Biochemist: The target is an ANTAR domain-containing protein from Rhodobacterales: MAKEEELIRLERELVDTRNAAVAMILGMAEGIVSSPAGREELASGFEAAAKDADQVTKRLATLVSLALRNGGRC

The starting nanobody, numbered sequentially along its chain, is: EVQLVESGGGLVQPGGSLRLSCAASGFTISTYDMAWFRQAPGKEREFVAESIAGGFTAYGASVVGRFTMSRDDSKNTVYLQMNSLRAEDTAVYYCAARSLLSISLEYDYWGQGTLVTVSS

A model of the two together, with the target as the first chain:
């Protein structure tokens, strides 16, 4: 009960935190770009900036880029 | 033992529809990012769709507007509804899963695939 439920709770908190971070970044992006071309340029920029970063940073950049290419949302 | 088992593939005419299922066992999909990929003979594996745990769903450019991915956490299953199918959609479709706890950019688990053939 305690150990397994604690792990599941921590995983949910990590999911929520990751999603909140992505949503905040996308909210900022809406203030900067307003076109599909602008979103594509910004998405490519996130991927390029994370090229040599650790895997966590690369994954966040990938998620932001994916969201931007799919119309952006928070 | 972790398994992803795809089903629902088959032969369909252009313009037709198919619904693929991917049943997961050995882990709970609720905190996993779940994805569909496809691979046609002689081509590289192509991203089709991804459902982010607790978040958004995104699609590859070649399928947006025609395919819809969904998940049912209570059945530990994800689905891919494929509408307006074309010959170029012919491929083996794979389900993949990635944990937030993974330290790799690669997906942790892959299914064996289900074949979709779109032919007149």
């Amino acid at each position: 009960m305690a150990k397994e439920e604690e792990l599941i709770r921590l995983e949910r908190e990590l999911v929520d935190t990751r999603n909140a971070a992505v949503a905040m970044i996308l909210g900022m992006a809406e203030g900067i770009v307003s076109s599909p071309a602008g979103r594509e340029e910004l998405a490519s920029g996130f991927e390029a900036a994370a090229k040599d970063a650790d895997q966590v940073t690369k994954r966040l950049a990938t998620l932001v880029s994916l969201a931007l290419r799919n119309g952006g949302r928070c | 033992e972790v398994q992803l088992v795809e089903s629902g593939g088959g032969l369909v005419q252009p313009g037709g529809s198919l619904r693929l299922s991917c049943a997961a066992s050995g882990f709970t999909i609720s905190t996993y990012d779940m994805a569909w990929f496809r691979q046609a003979p002689g081509k590289e594996r192509e991203f089709v769709a991804e459902s982010i745990a607790g978040g958004f769903t995104a699609y590859g450019a070649s399928v947006v507007g025609r395919f819809t991915m969904s998940r049912d956490d209570s059945k530990n299953t994800v689905y891919l509804q494929m509408n307006s199918l074309r010959a170029e959609d012919t491929a083996v479709y794979y389900c993949a899963a990635r944990s937030l706890l993974s330290i790799s950019l690669e997906y942790d688990y892959w299914g064996q695939g289900t074949l979709v053939t779109v032919s007149s």

Structural biologist: Every structure here, and every gain, loss or tie in binding, is a computed estimate rather than a measurement.

Biochemist: Does A58S leave the binder's affinity intact?

Structural biologist: No, predicted affinity drops sharply. Ala58, in the binder's CDR2, rests against the target's Leu66 and Asn70, and with serine the design has no reliable docking position. A small polar group may be a poor partner for that leucine. The starting design remains the baseline.

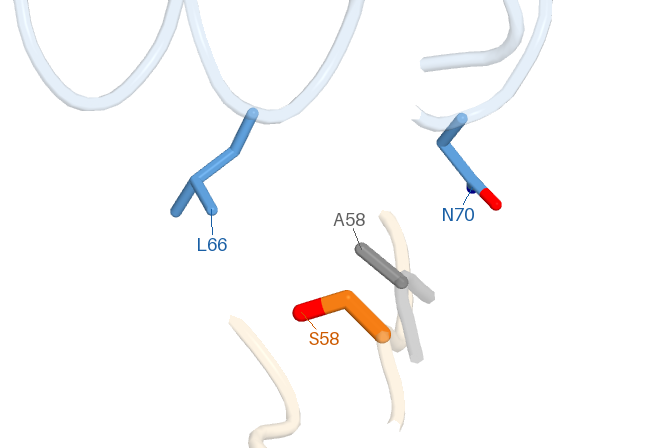
A58S beside the target's Leu66 and Asn70, with the old side chain gray, the new one orange and target residues blue. Throughout, dashed lines are the polar contacts of just the one model drawn; the text follows the consensus of the predictions, so the two can differ.

Biochemist: Does A58Y/R98S/L105D compromise recognition of the target?

Structural biologist: No, predicted recognition improves, and this becomes the baseline. The binder's Tyr58 covers the target's Leu66, Ala67 and Asn70 and hydrogen-bonds to the backbone of Arg73. In CDR3, Ser98 withdraws from the target's Arg59, where Arg98 brought a like charge. Asp105 trades leucine's packing on the target's Lys58 and Arg59 for a salt bridge to Lys58. Nearby, the binder's Ser104 gains a backbone hydrogen bond to the target's Gln55, while its Phe56 leaves Ala67. Each edit is chemically plausible, but their contributions cannot be separated.

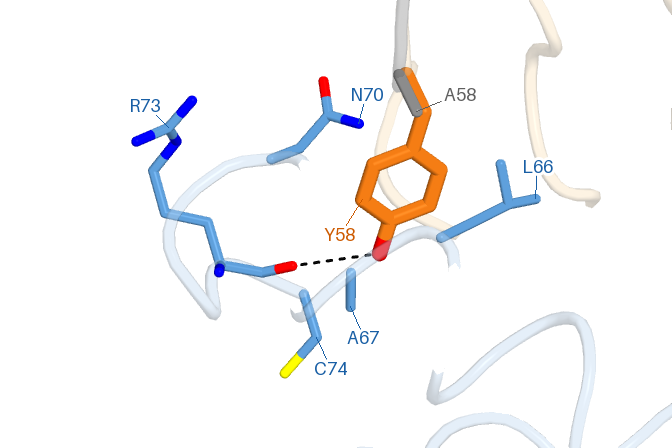
A58Y with the target's Leu66, Ala67, Asn70, Arg73 and Cys74.

Biochemist: How would you characterise binding after D33E/A53K?

Structural biologist: Impaired, in the prediction, so the baseline stays. Glu33 in CDR1 retains aspartate's salt bridges to the target's Arg18 and Arg59. Lys53 in CDR2 keeps the backbone hydrogen bond to Asn19 but loses alanine's packing on Val15. The binder shifts: its Phe56 meets the target's Val22, Ala23 and Leu26, while its Thr31 loses Glu11 and its Tyr58 loses Asn70. Either longer side chain could be displacing it.

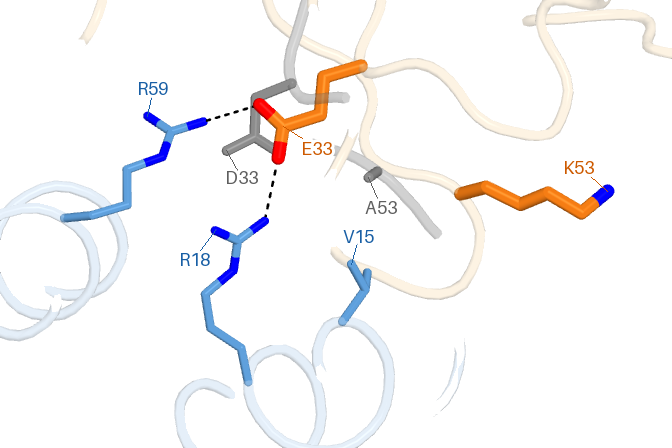
D33E/A53K with the target's Val15, Arg18 and Arg59.

Biochemist: Tighter or looser binding after Y58D?

Structural biologist: Much looser, as modelled, and we keep tyrosine. No convincing complex emerges. Aspartate removes the ring lying on the target's Leu66 and Ala67, is probably too short to reach the Arg73 backbone, and puts a charge by a largely nonpolar patch.

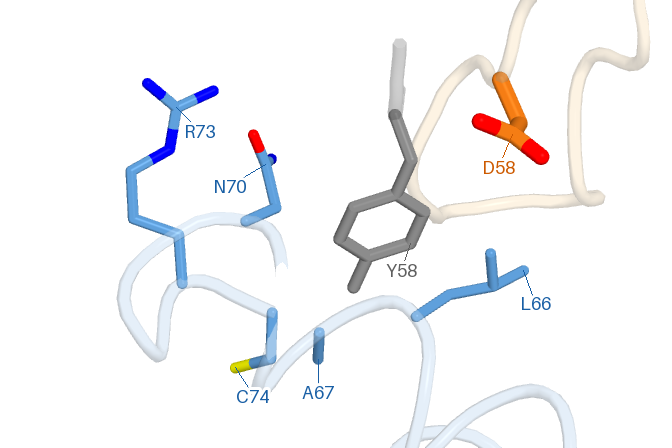
Y58D with the target's Leu66, Ala67, Asn70, Arg73 and Cys74.

Biochemist: Which word fits the D33Q variant's binding, stronger or weaker?

Structural biologist: Weaker by a wide predicted margin, so it is dropped. Glutamine offers the target's Arg18 and Arg59 only neutral hydrogen bonds in place of salt bridges. The binder moves again, bringing its Phe56 onto the target's Val22, Ala23 and Leu26, and separating its Thr31 from Glu11 and its Ala53 from Val15. I infer that the negative charge matters, though the extra length may hurt too.

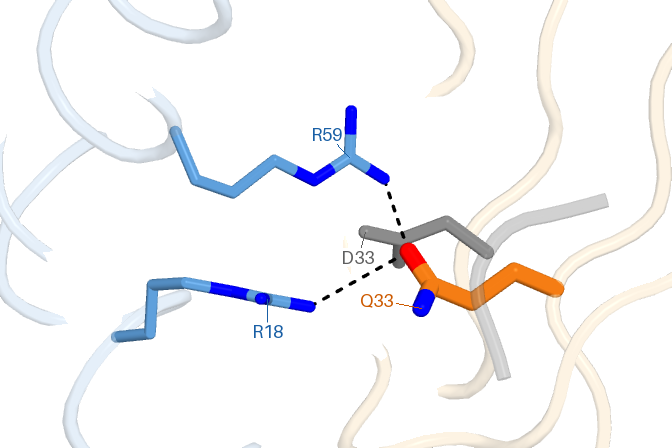
D33Q with the target's Arg18 and Arg59.

Biochemist: After D33F, does the binder attach better than before?

Structural biologist: No, it is expected to attach far less well, and Asp33 stays. The design finds no trustworthy placement. Phenylalanine cannot form salt bridges with the target's Arg18 and Arg59, and its bulk may crowd them.

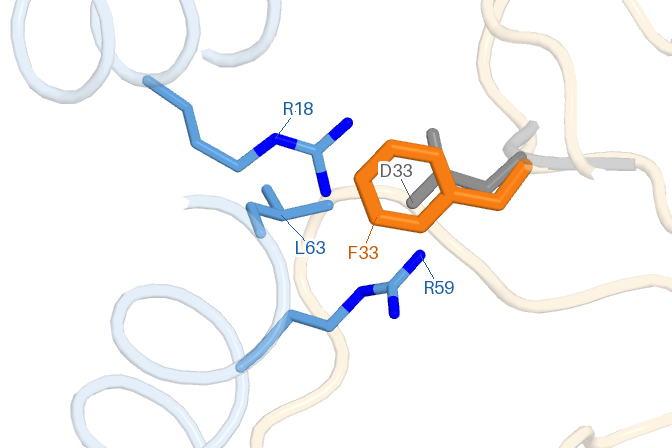
D33F, laid onto the earlier design's pose, with the target's Arg18, Arg59 and Leu63.

Biochemist: Is affinity preserved with T31Q/G55K/D105N?

Structural biologist: No, computed affinity falls steeply, and none of these edits is kept. In the baseline, the binder's Thr31 hydrogen-bonds to the target's Glu11 and nestles against Arg12 and Val15, its Gly55 only grazes Asn19, and its Asp105 pairs with Lys58. The edits lengthen the first, add a long positive side chain at the second and neutralise the third. With the resulting pose uncertain, I cannot single out a cause.

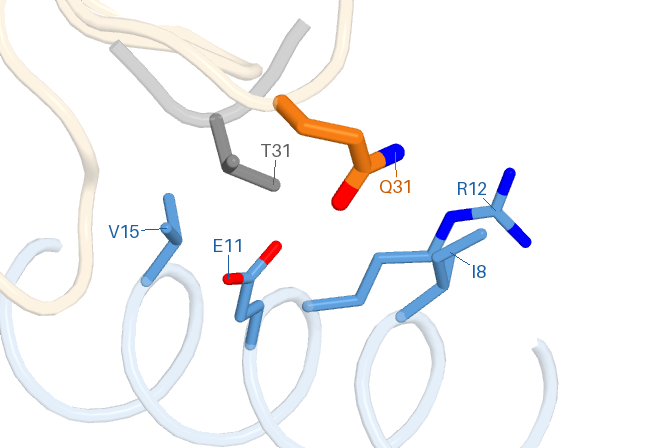
T31Q with the target's Ile8, Glu11, Arg12 and Val15.

Biochemist: Does recognition suffer with F56V/L100V?

Structural biologist: No, modelled recognition improves, making this the baseline. In CDR2, Phe56 touches the target's Arg73 and Cys74, whereas Val56 touches only Cys74. In CDR3, Leu100 lies on the target's Leu14, Val15 and Arg18, whereas Val100 lies on Glu11, Leu14 and Val15. The backbone hydrogen bond to the target's Gln55 passes from the binder's Ser104 to its Asp105, which also leans on that glutamine. Smaller hydrophobic side chains may seat the loops more comfortably, though either edit could be responsible.

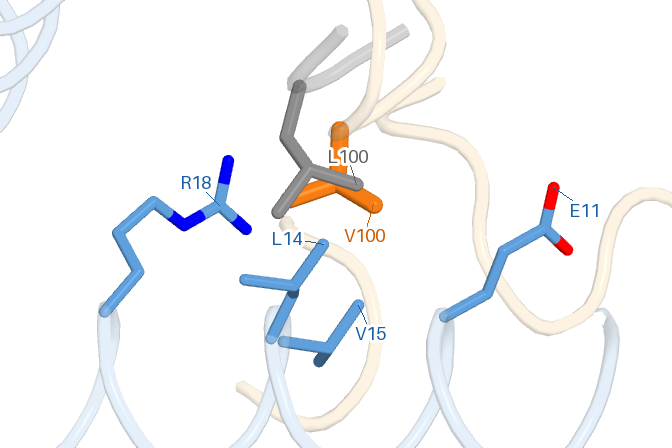
L100V with the target's Glu11, Leu14, Val15 and Arg18.

Biochemist: What is the binding outcome of D33F/Y58G?

Structural biologist: Severely impaired binding is predicted, and the baseline holds. No dependable arrangement appears once the binder gives up its salt bridges to the target's Arg18 and Arg59 and its ring over Leu66, Ala67 and Asn70. D33F alone already has this effect, so we learn little about glycine.

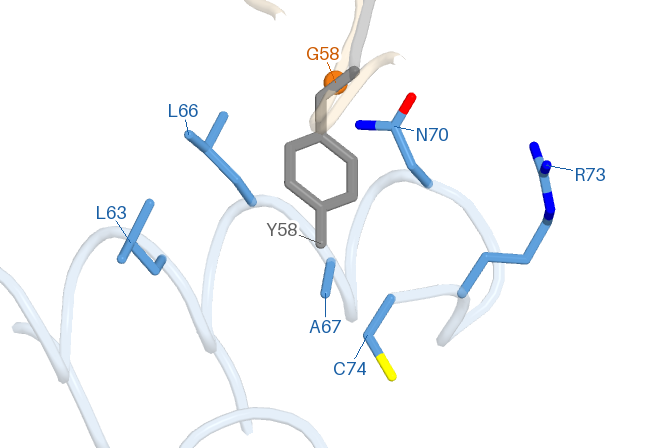
Y58G, laid onto the earlier design's pose, with target residues including Leu66, Ala67, Asn70 and Arg73.

Biochemist: Is binding tighter or looser with Y107R?

Structural biologist: Tighter, by the prediction, so Arg107 joins the baseline. Tyr107 in CDR3 has no lasting contact with the target. Arginine comes near the target's Arg59, a like charge, and the binder's Asp105 loses its backbone hydrogen bond to Gln55. Neither change looks helpful, so the contacts do not explain the gain.

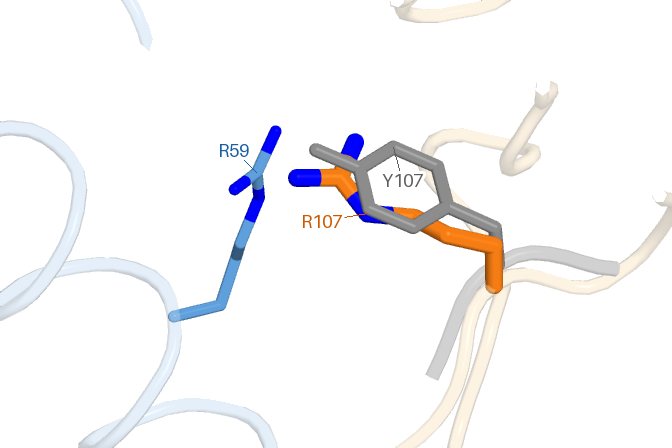
Y107R with the target's Arg59.

Biochemist: Stronger or weaker binding for T31I/G54Y/Y58N?

Structural biologist: Neither; it is predicted to be about equal, and the baseline is unchanged. The binder's Ile31 still touches the target's Glu11 but loses threonine's hydrogen bond and its packing on Arg12 and Val15. Tyr54 in CDR2 takes over that packing, giving up glycine's backbone hydrogen bond to Asn19. Asn58 keeps the target's Leu66 and Asn70 but not Ala67 or Arg73. The binder's Ala53 also leaves Val15, and its Asp105 regains the bond to Gln55. Gains and losses may cancel.

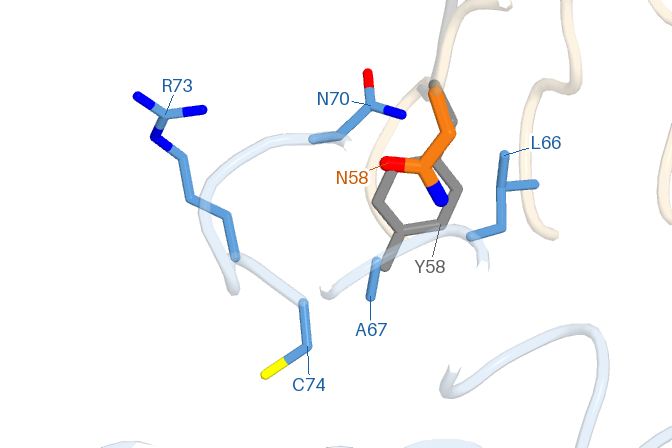
Y58N with the target's Leu66, Ala67, Asn70, Arg73 and Cys74.

Biochemist: Does the binder hold the target better after Y58R/V100I?

Structural biologist: No, the computed hold is much poorer, so both edits are discarded. The binder's Ile100 meets the same target residues as valine in the current baseline: Glu11, Leu14, Val15 and Arg18. Arg58, however, retains only Leu66 of tyrosine's partners. The binder's framework Phe47 also leaves Leu66, its Tyr59 loses a backbone hydrogen bond to Asn70, and its Asp105 parts from the target's Lys58. That casts suspicion on the arginine without clearing the isoleucine.

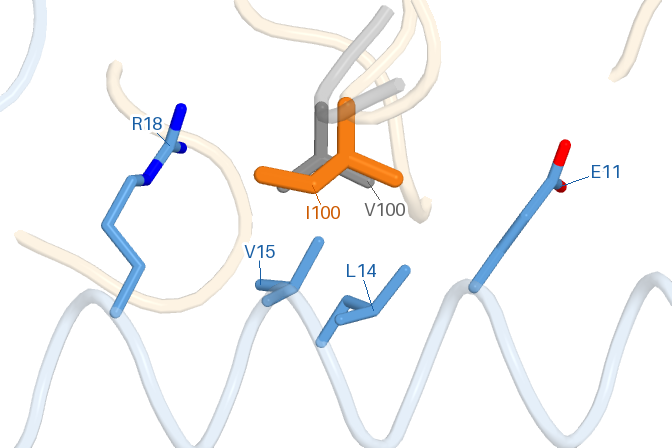
V100I with the target's Glu11, Leu14, Val15 and Arg18.

Biochemist: Does affinity survive G55I/Y58R/S99R?

Structural biologist: No, predicted affinity plunges, and we stay with the baseline. The binder's Gly55 and Ser99 only brush the target's Asn19 and Glu11, respectively. Both become bulky while Tyr58's packing is sacrificed, and no credible pose results. Crowding or extra positive charge near an arginine-rich surface could contribute, but the causes are entangled.

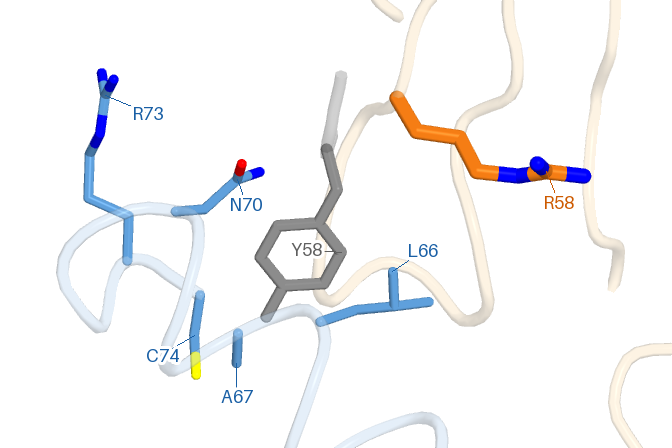
Y58R with the target's Leu66, Ala67, Asn70, Arg73 and Cys74.

Biochemist: Is recognition compromised by V56F/Y58L?

Structural biologist: Yes, it is compromised in the model, so neither edit carries forward. The binder's Phe56 touches the target's Cys74, just as valine does. Leu58 preserves packing on Leu66, Ala67 and Asn70 but cannot hydrogen-bond to the Arg73 backbone. Tyrosine's hydroxyl may therefore add something beyond hydrophobic cover, although the returning phenylalanine could also be costly.

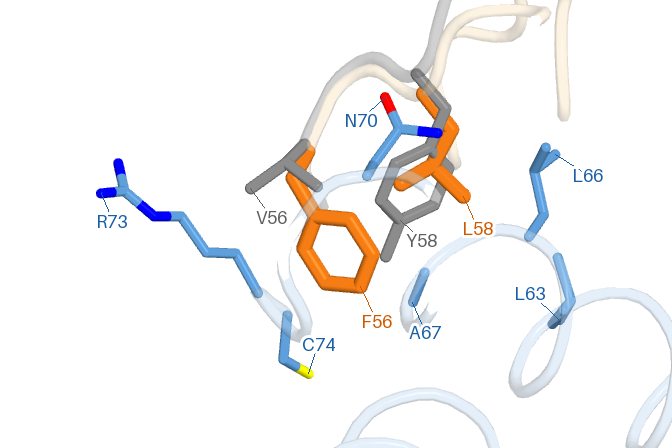
V56F/Y58L with target residues including Leu66, Ala67, Asn70, Arg73 and Cys74.

Biochemist: How does binding fare with G54T?

Structural biologist: Essentially unchanged, as computed, and the baseline keeps glycine. The binder's Gly54 hydrogen-bonds to the target's Asn19 through its backbone. Threonine has a hydrogen bond of its own to Asn19 and adds packing on Val15. The position seems to have room for a side chain, without an evident benefit.

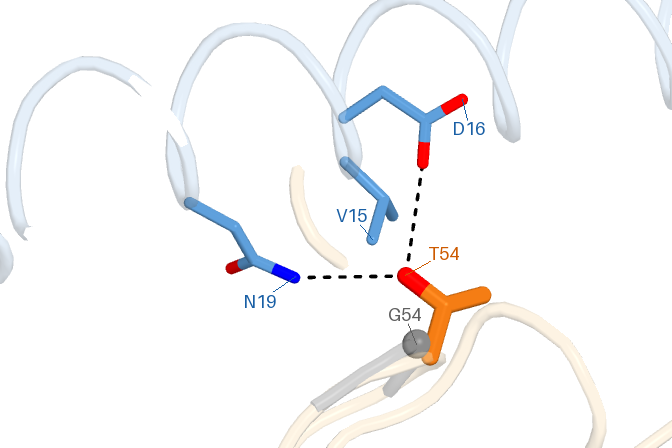
G54T with the target's Val15, Asp16 and Asn19.

Biochemist: Tighter or looser after T57S?

Structural biologist: Tighter in the prediction, and this becomes the baseline. Thr57 in CDR2 only skims the target's Arg73, and serine makes no persistent contact. Losing a methyl group might ease the loop between the binder's Val56 and Tyr58, but the contacts themselves offer no explanation.

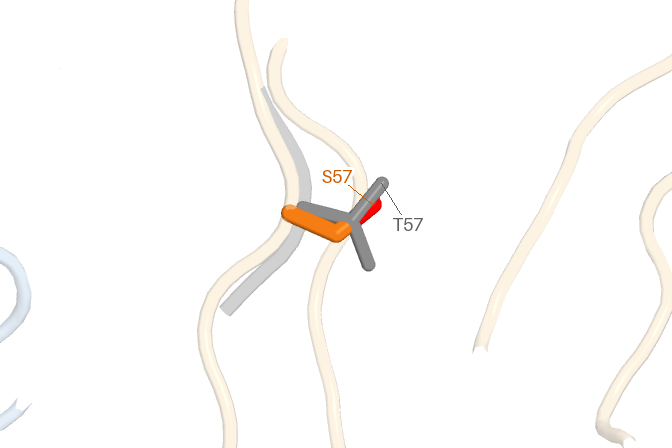
T57S, with no target residue close enough to be drawn.

Biochemist: Would you call binding with V56F/Y58N stronger or weaker?

Structural biologist: Far weaker, according to the model, so the baseline stands. The binder's Phe56 again touches only the target's Cys74. Asn58 reaches Leu66 and Asn70 but loses Ala67 and the Arg73 hydrogen bond, and the binder's Ile52 comes off the target's Leu63. Since Asn58 is tolerated alongside T31I/G54Y, its effect probably depends on the accompanying edits.

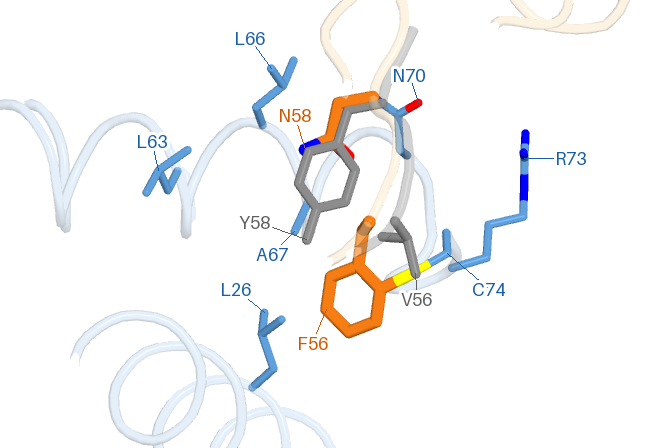
V56F/Y58N with target residues including Leu63, Leu66, Ala67, Asn70, Arg73 and Cys74.

Biochemist: Does the binder attach any better with D33Y?

Structural biologist: No, predicted attachment is far worse, and the edit is not kept. As with phenylalanine, the design has no well-defined pose. Tyrosine's hydroxyl apparently cannot replace a compact carboxylate beside the target's Arg18 and Arg59.

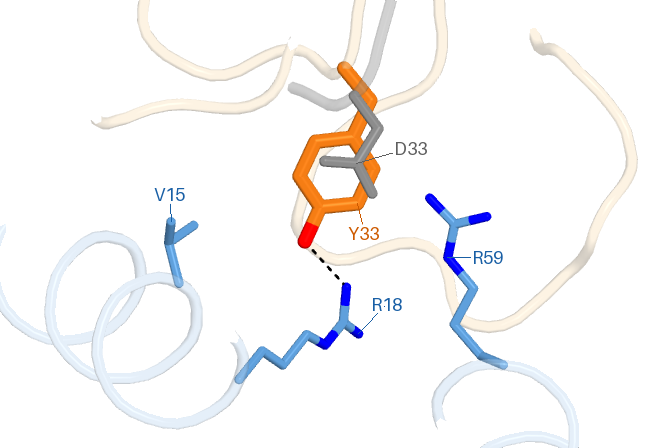
D33Y with the target's Val15, Arg18 and Arg59.

Biochemist: Which design comes out best overall?

Structural biologist: The one carrying F56V/T57S/A58Y/R98S/L100V/L105D/Y107R. It has a confidently modelled interface and is predicted to bind far better than the start. Its sequence is: EVQLVESGGGLVQPGGSLRLSCAASGFTISTYDMAWFRQAPGKEREFVAESIAGGVSYYGASVVGRFTMSRDDSKNTVYLQMNSLRAEDTAVYYCAASSVLSISDERDYWGQGTLVTVSS

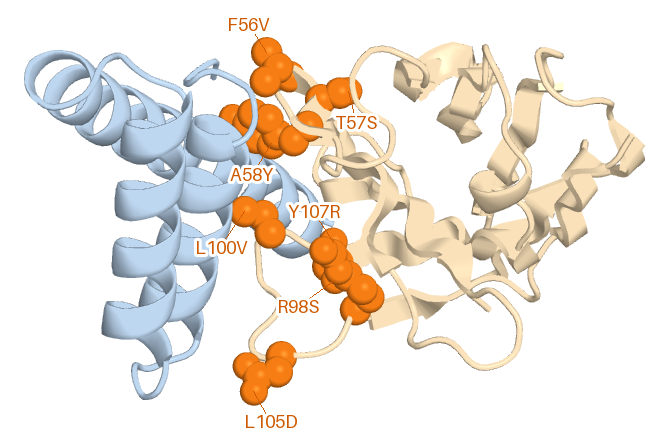
The whole final complex, with the target pale blue, the binder pale orange and side chains that differ from the start as orange spheres.

Biochemist: What does this target want from a binder?

Structural biologist: The predictions favor a short acid at binder position 33, pairing with the target's Arg18 and Arg59, supported by the binder's Glu50 on Arg59. They also favor tyrosine at binder position 58, covering Leu66, Ala67 and Asn70 and hydrogen-bonding to the Arg73 backbone. Around it, the binder's Phe47 and Ile52 supply hydrophobic cover for the target's Leu66 and Leu63, and its Tyr59 backbone binds Asn70.

Along the target's helix from Glu11 to Asn19, the favored design uses the binder's Thr31 for hydrogen bonding and packing, Ala53, Val100 and Leu101 for nonpolar contact, and the backbones of Ala53 and Gly54 to hold Asn19. Position 54 tolerates threonine, and compact Val56 and Ser57 suit CDR2. Ser98 and Asp105 are supported only as part of a group, and Asp105's salt bridge is absent from the final model. Arg107 is favored for reasons the contacts do not reveal.

The predictions argue most clearly against glutamine or aromatic rings at binder position 33, and against serine or aspartate at 58. Arginine at 58, bulk at 55 and a return to phenylalanine at 56 also look unpromising, though that evidence comes only from combined edits.